The target is a DUF3421 domain-containing protein from Araneoidea: MANARRIDPPCSPPDCPWVSMTSSSPKPKNAVYFNGKLHGDEAYIGRVYDDGCYLVGTAIPSKKKCIYLNKRLEIKSTDTYDILTCDCGNPLDFLPMGLDSNLLFVAGGDEDDCLYCSRVVDGENTYYGWADKAINTVYIPRESSVGPNKLKRDFCITDP

The starting binder is a nanobody, numbered sequentially along its chain: ELQLVESGGGLVQAGGSLTVSCAASGFTISNYNMGWSRQAPGKERELVAYIFKWGATIYEDTVKGRFTISRDNAKNTLYLQMNSLKPEDTAMYYCARYDNSPNGPMYWGQGTQVTVSG

The structures and binding effects described here, however plausible, are computed rather than measured.

## Design 1

The starting nanobody is the first template, the best design so far. Its CDR2 residue Y50 contacts target D132 and I135, and F52 lies against target W130 and Y139. In CDR3, N100 hydrogen-bonds to target D113, Y116, D132, K133 and A134. If Y50H, F52I and N100L were made, would binding suffer?

Yes, predicted binding suffers greatly, and no reliable pose emerges. Leucine cannot form asparagine's side-chain hydrogen bonds, though losing the large aromatics may also matter.

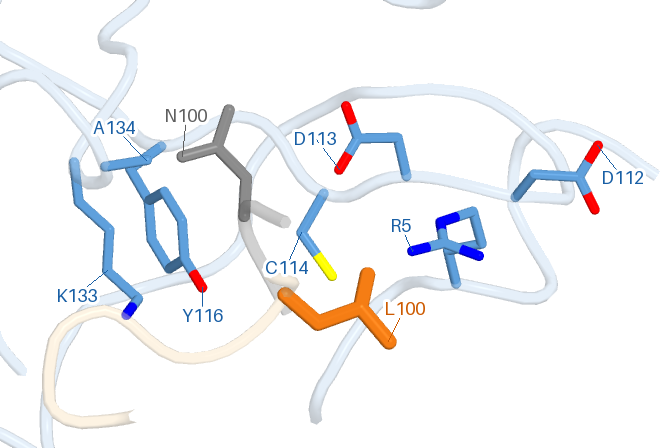
N100L overlaid on the template's pose, with the old side chain gray, the new one orange and target residues, including D113, Y116 and K133, blue. Only one of the repeated predictions is pictured each time, with dashes for its possible hydrogen bonds; a bond that most other predictions lack is treated as absent in the text.

## Design 2

Binder K53 in CDR2 forms a salt bridge with target D110, while N103 in CDR3 grazes target N102. Are K53E and N103D expected to raise or lower affinity?

They are expected to lower it sharply, leaving the binder's placement uncertain. Glutamate probably turns attraction to target D110 into repulsion.

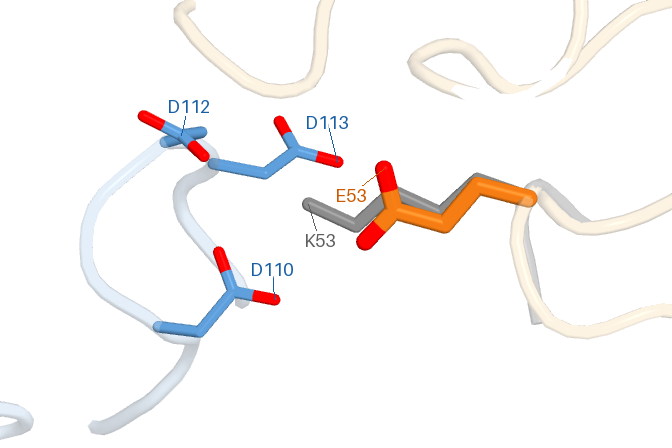
K53E on the template's pose, near target D110, D112 and D113.

## Design 3

K53N removes the charge that pairs with target D110, and N100P replaces the asparagine bonded to target D132. How does binding shift, if at all?

Predicted binding shifts far downward, with no dependable pose. Proline lacks both an amide side chain and a backbone NH, which may compound the loss of the salt bridge.

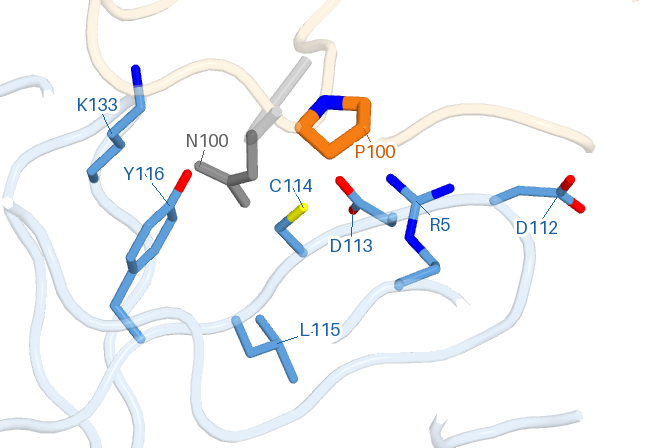
N100P on the template's pose, near target D113, Y116 and K133.

## Design 4

Binder W54 in CDR2 rests against target K71 and W130 and hydrogen-bonds to that lysine's backbone. In CDR3, the P102 backbone bonds to target K133. Do W54D and P102W enhance binding?

No, they greatly reduce modelled binding, and the complex is poorly defined. Aspartate cannot supply tryptophan's broad surface, and replacing proline with a bulky residue may distort CDR3.

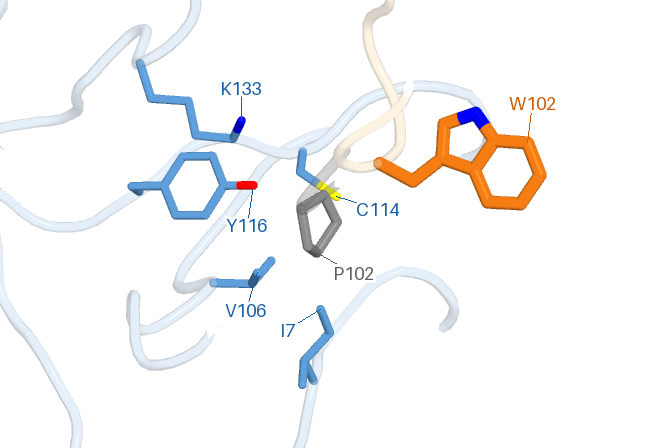
P102W on the template's pose, near target C114, Y116 and K133.

## Design 5

Binder N33 in CDR1 brushes target D113 and D132, while D99 in CDR3 sits near the similarly charged target D113. Are N33K and D99K likely to improve, impair or maintain binding?

They are predicted to impair it severely, with no trustworthy pose. Lysines would seem to suit these acidic neighbours, so the contacts do not explain the result.

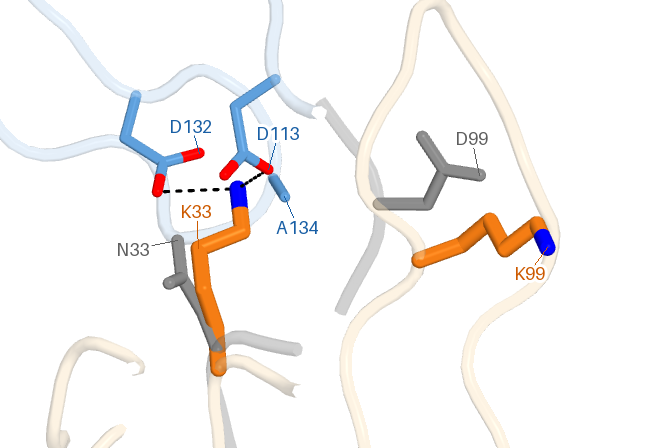
N33K and D99K with target D113, D132 and A134.

## Design 6

Binder N33 lightly touches target D113 and D132, N100 hydrogen-bonds to both, and M106 in CDR3 skims target A134. Does binding rise after N33T, N100S and M106G?

No, computed binding falls steeply, and the binder has no clear placement. Serine may be too short to reproduce asparagine's bonds, and glycine may loosen the loop.

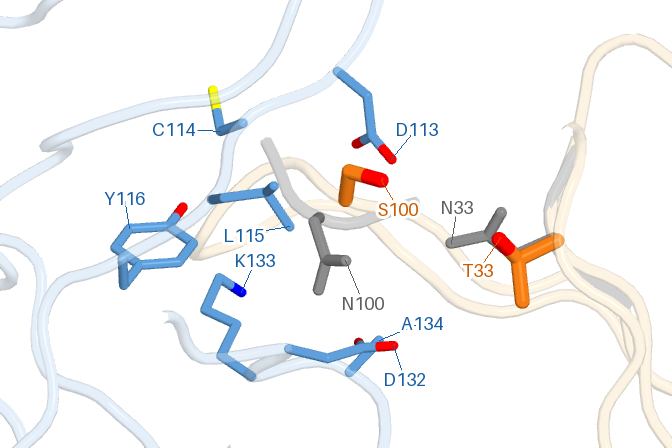
N100S and N33T on the template's pose, near target D113, Y116 and D132.

## Design 7

In the binder's CDR3, P105 has no consistent target contact, and M106 only skims target A134. If P105K and M106N were made, would binding suffer?

No, predicted binding improves greatly, and both mutations enter the template. Binder N106 hydrogen-bonds to the backbone of target A134, while K105 finds no steady partner. Elsewhere, binder K53 gains a salt bridge to target D113, I58 meets target L73, and P102 meets target C114. Binder D99 also no longer sits close to target D113. The new amide bond and a resettled loop could both help, but neither mutation is tested alone.

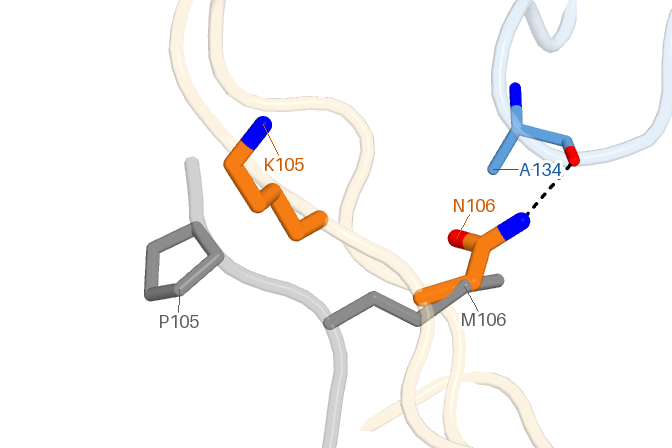
M106N and P105K with target A134.

## Design 8

Binder K53 now pairs with target D110 and D113, and Y98 in CDR3 leans on target A134 and I135. Are K53W and Y98V expected to enhance or reduce affinity?

A large reduction is expected, with no convincing pose. Tryptophan cannot form salt bridges, and valine probably covers less of the nonpolar patch than tyrosine.

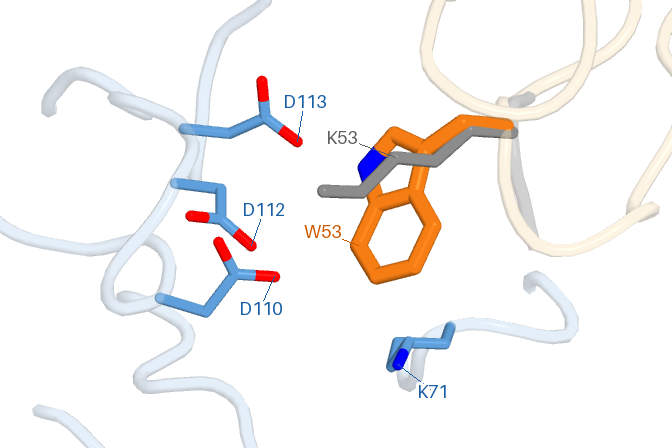
K53W on the template's pose, near target K71, D110 and D113.

## Design 9

In the binder's CDR3, the S101 backbone bonds to target K133, and P102 rests against target C114. Which way, if any, does binding shift with S101T and P102S?

Predicted binding shifts downward. Binder T101 keeps the backbone bond, while S102 trades contact with target C114 for a backbone bond to target K133. That bond may not make up for losing proline's rigid ring.

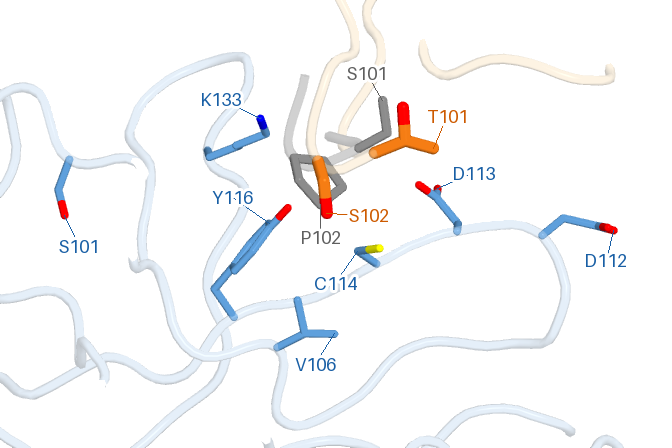
P102S and S101T with target C114, Y116 and K133.

## Design 10

K53F replaces the lysine paired with target D110 and D113, and S101V replaces the serine whose backbone bonds to target K133. Does this design enhance binding?

No, modelled binding is much weaker, and the pose is uncertain. The likeliest cause is the missing positive charge beside the target's acidic loop, though valine may contribute.

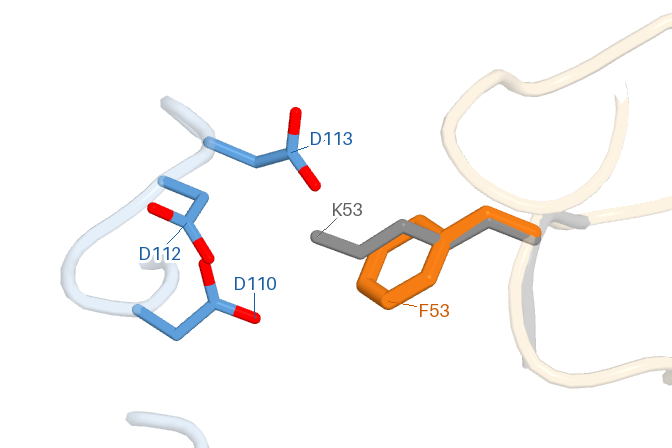
K53F on the template's pose, near target D110, D112 and D113.

## Design 11

Binder F52 contacts target W130 and Y139, I58 in CDR2 contacts target L73 and Y139, and N106 bonds to target A134. Would F52M, I58Y and N106I improve, impair or maintain binding?

They are predicted to impair it heavily. Binder M52 retains only target W130, Y58 merely grazes target I135, T137 and N149, and I106 has no stable contact. Binder W54 and N100 lose their bonds to the backbones of target K71 and K133, respectively. New contacts with target C53 and L73 apparently cannot offset the lost bonds and the lost packing around target Y139.

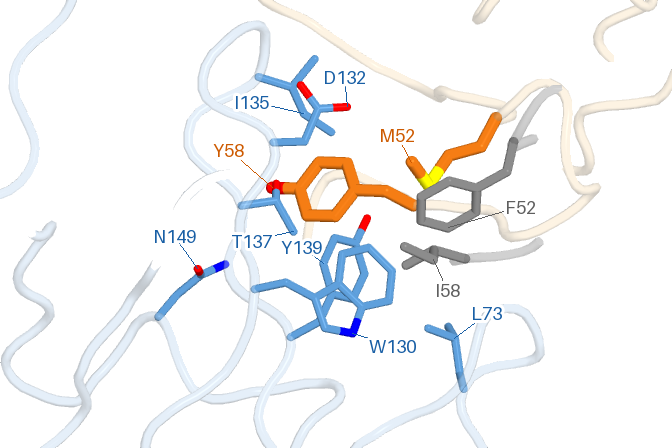
F52M and I58Y with target L73, W130 and Y139.

## Design 12

Binder K53 pairs with target D110 and D113, N100 bonds to target Y116, D132, K133 and A134, and N103 has no regular partner. Does binding rise after K53D, N100H and N103S?

No, predicted binding drops sharply, without a reliable pose. Aspartate probably repels the acidic loop, and histidine's ring may not fit where the small amide does.

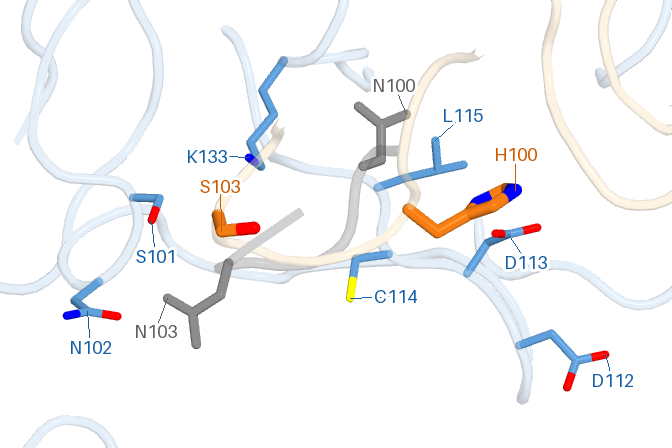
N100H and N103S on the template's pose, near target N102, D113 and K133.

## Design 13

Binder F52 lies against target W130 and Y139, D99 brushes target A134, and the S101 backbone bonds to target K133. If F52Y, D99S and S101L were made, would binding suffer?

No, computed binding improves, and all three mutations join the template. Binder Y52 keeps the aromatic contacts and adds hydrogen bonds to target D132 and Y139. Binder S99 makes only glancing contact, the N100 and L101 backbones bond to target D113, and N100 settles against target C114 and Y116. The contacts that binder K53, I58 and P102 gain in design 7 disappear. Tyrosine's hydroxyl plausibly helps by reaching polar partners without sacrificing the ring, but the CDR3 mutations may share the credit.

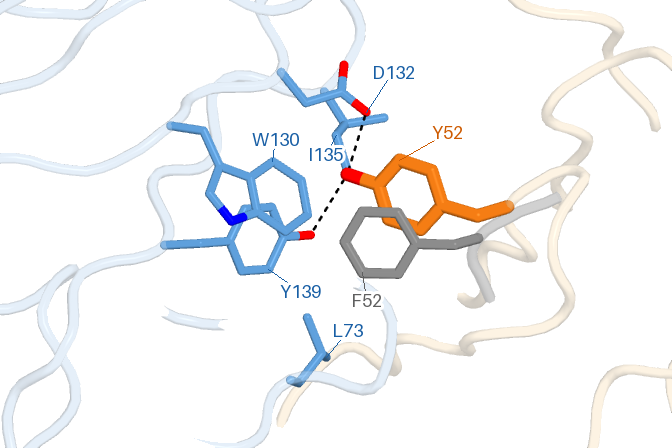
F52Y with target W130, D132 and Y139.

## Design 14

Binder Y50 and N100 both hydrogen-bond to target D132, and Y50 also touches target I135. Are Y50M and N100I expected to strengthen or weaken affinity?

They are expected to weaken it greatly, and no clear pose forms. Neither new side chain can donate a hydrogen bond, which probably leaves target D132 short of partners.

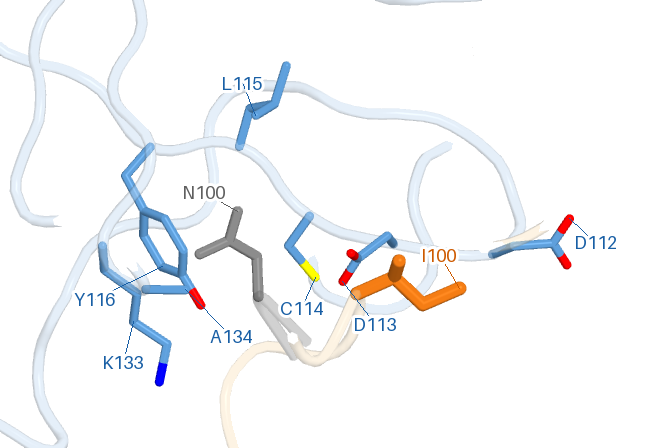
N100I on the template's pose, near target D113, Y116 and K133.

## Design 15

Y50F and N100T alter the same partners of target D132, while T57N changes a CDR2 residue that skims target L73. How does binding move, if at all?

Predicted binding moves far downward. Binder F50 keeps target I135 but loses D132, and N57 makes no lasting contact. Binder T100 bonds to target D113, C114 and Y116 but lets go of D132, K133 and A134. Although binder K53 regains its bridge to target D113, bonds on that side seem a poor substitute for those around D132.

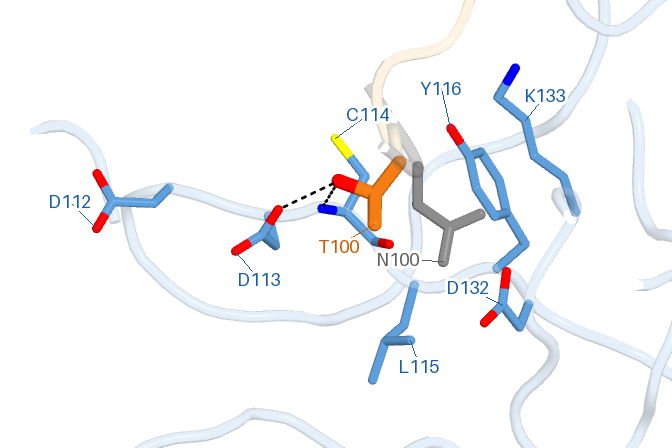
N100T with target D113, C114, Y116 and D132.

## Design 16

Binder W54 contacts target K71 and W130, N100 nestles against target C114, Y116 and D132, and the L101 backbone bonds to target D113 and K133. Do W54I, N100W and L101Y enhance binding?

No, modelled binding is greatly reduced, and the placement is unreliable. Adjacent large aromatics may crowd CDR3, while isoleucine offers CDR2 less surface and no side-chain hydrogen bond.

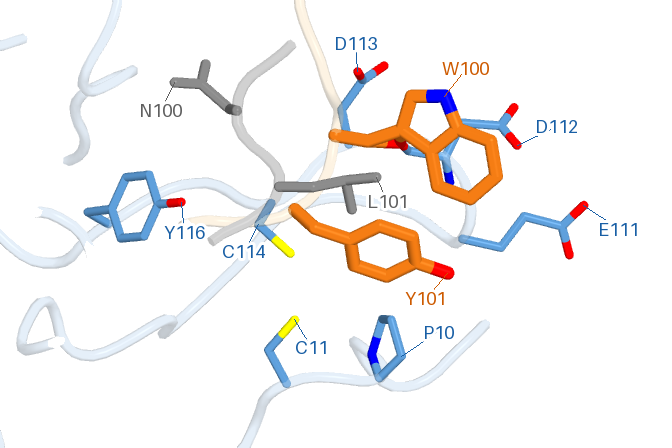
N100W and L101Y with target D113, C114 and Y116.

## Design 17

Binder Y98 covers target A134 and I135, and the N100 side chain bonds to target D132, K133 and A134. Are Y98P and N100M likely to improve, impair or maintain binding?

Severe impairment is predicted. Binder P98 scarcely reaches target A134, and M100 touches target D113, L115 and D132 without the amide's bonds. Binder Y50 also loses target D132. Nonpolar bulk apparently cannot replace this polar network, though the missing aromatic ring may matter too.

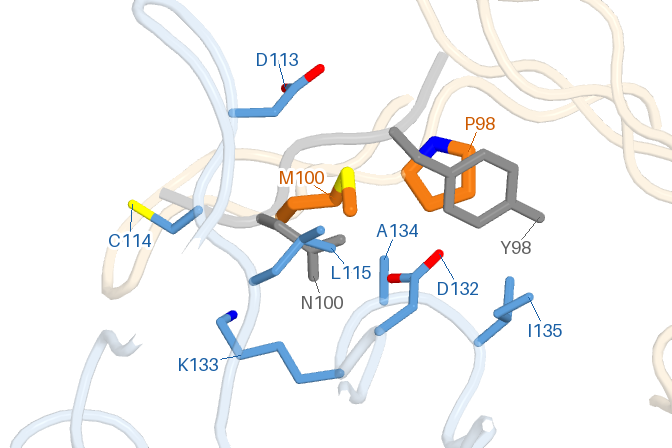
N100M and Y98P with target D132, A134 and I135.

## Design 18

Binder Y50 bonds to target D132 and rests on I135, while binder S99 grazes target D113 and A134. Does binding rise after Y50V and S99G?

No, computed binding falls steeply. Binder V50 holds only target I135, and G99 just brushes target A134. Binder N100 loses its contacts with target D113, C114 and Y116, although binder K53 and P102 regain the first two, respectively. The lost tyrosine bond and a more flexible CDR3 are both plausible causes.

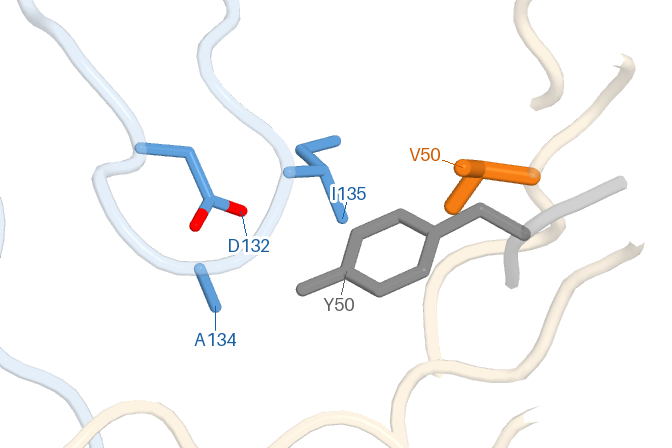
Y50V with target D132, A134 and I135.

## What the target wants

Design 13 is the best overall. It carries F52Y, D99S, S101L, P105K and M106N, has a confidently modelled interface, and is predicted to bind far better than the starting nanobody.

Its sequence is: ELQLVESGGGLVQAGGSLTVSCAASGFTISNYNMGWSRQAPGKERELVAYIYKWGATIYEDTVKGRFTISRDNAKNTLYLQMNSLKPEDTAMYYCARYSNLPNGKNYWGQGTQVTVSG

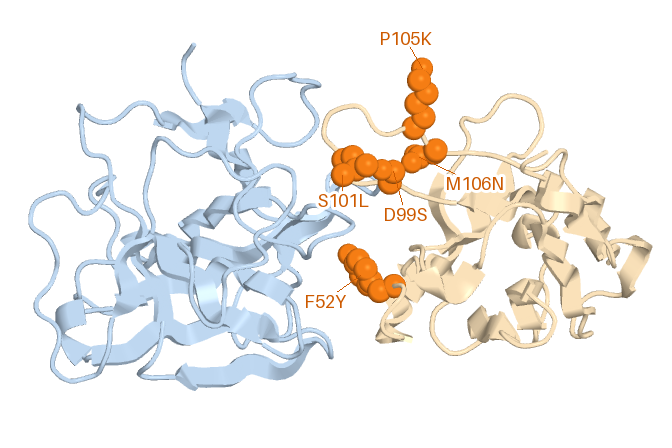
The final complex, with the target pale blue, the binder pale orange and the side chains that differ from the start as orange spheres.

The predictions favor a binder that surrounds target D132 with hydrogen-bond donors: tyrosines at positions 50 and 52, and asparagine at 100, which also bonds to the backbone of target K133 and A134. Around this polar centre they favor aromatic and nonpolar side chains, with binder Y52, W54 and I58 covering target W130 and Y139, and binder L47, Y50 and Y98 meeting target I135. A lysine at binder position 53 complements target D110.

In the binder's CDR3, the predictions favor keeping P102 and suggest room for change at 99, 101, 105 and 106, although the gains come only from particular combinations. They argue against replacing binder N100, removing or reversing the charge of K53, or giving up the large aromatics at 50, 52, 54 and 98. Because every design combines mutations, each of these preferences remains an inference.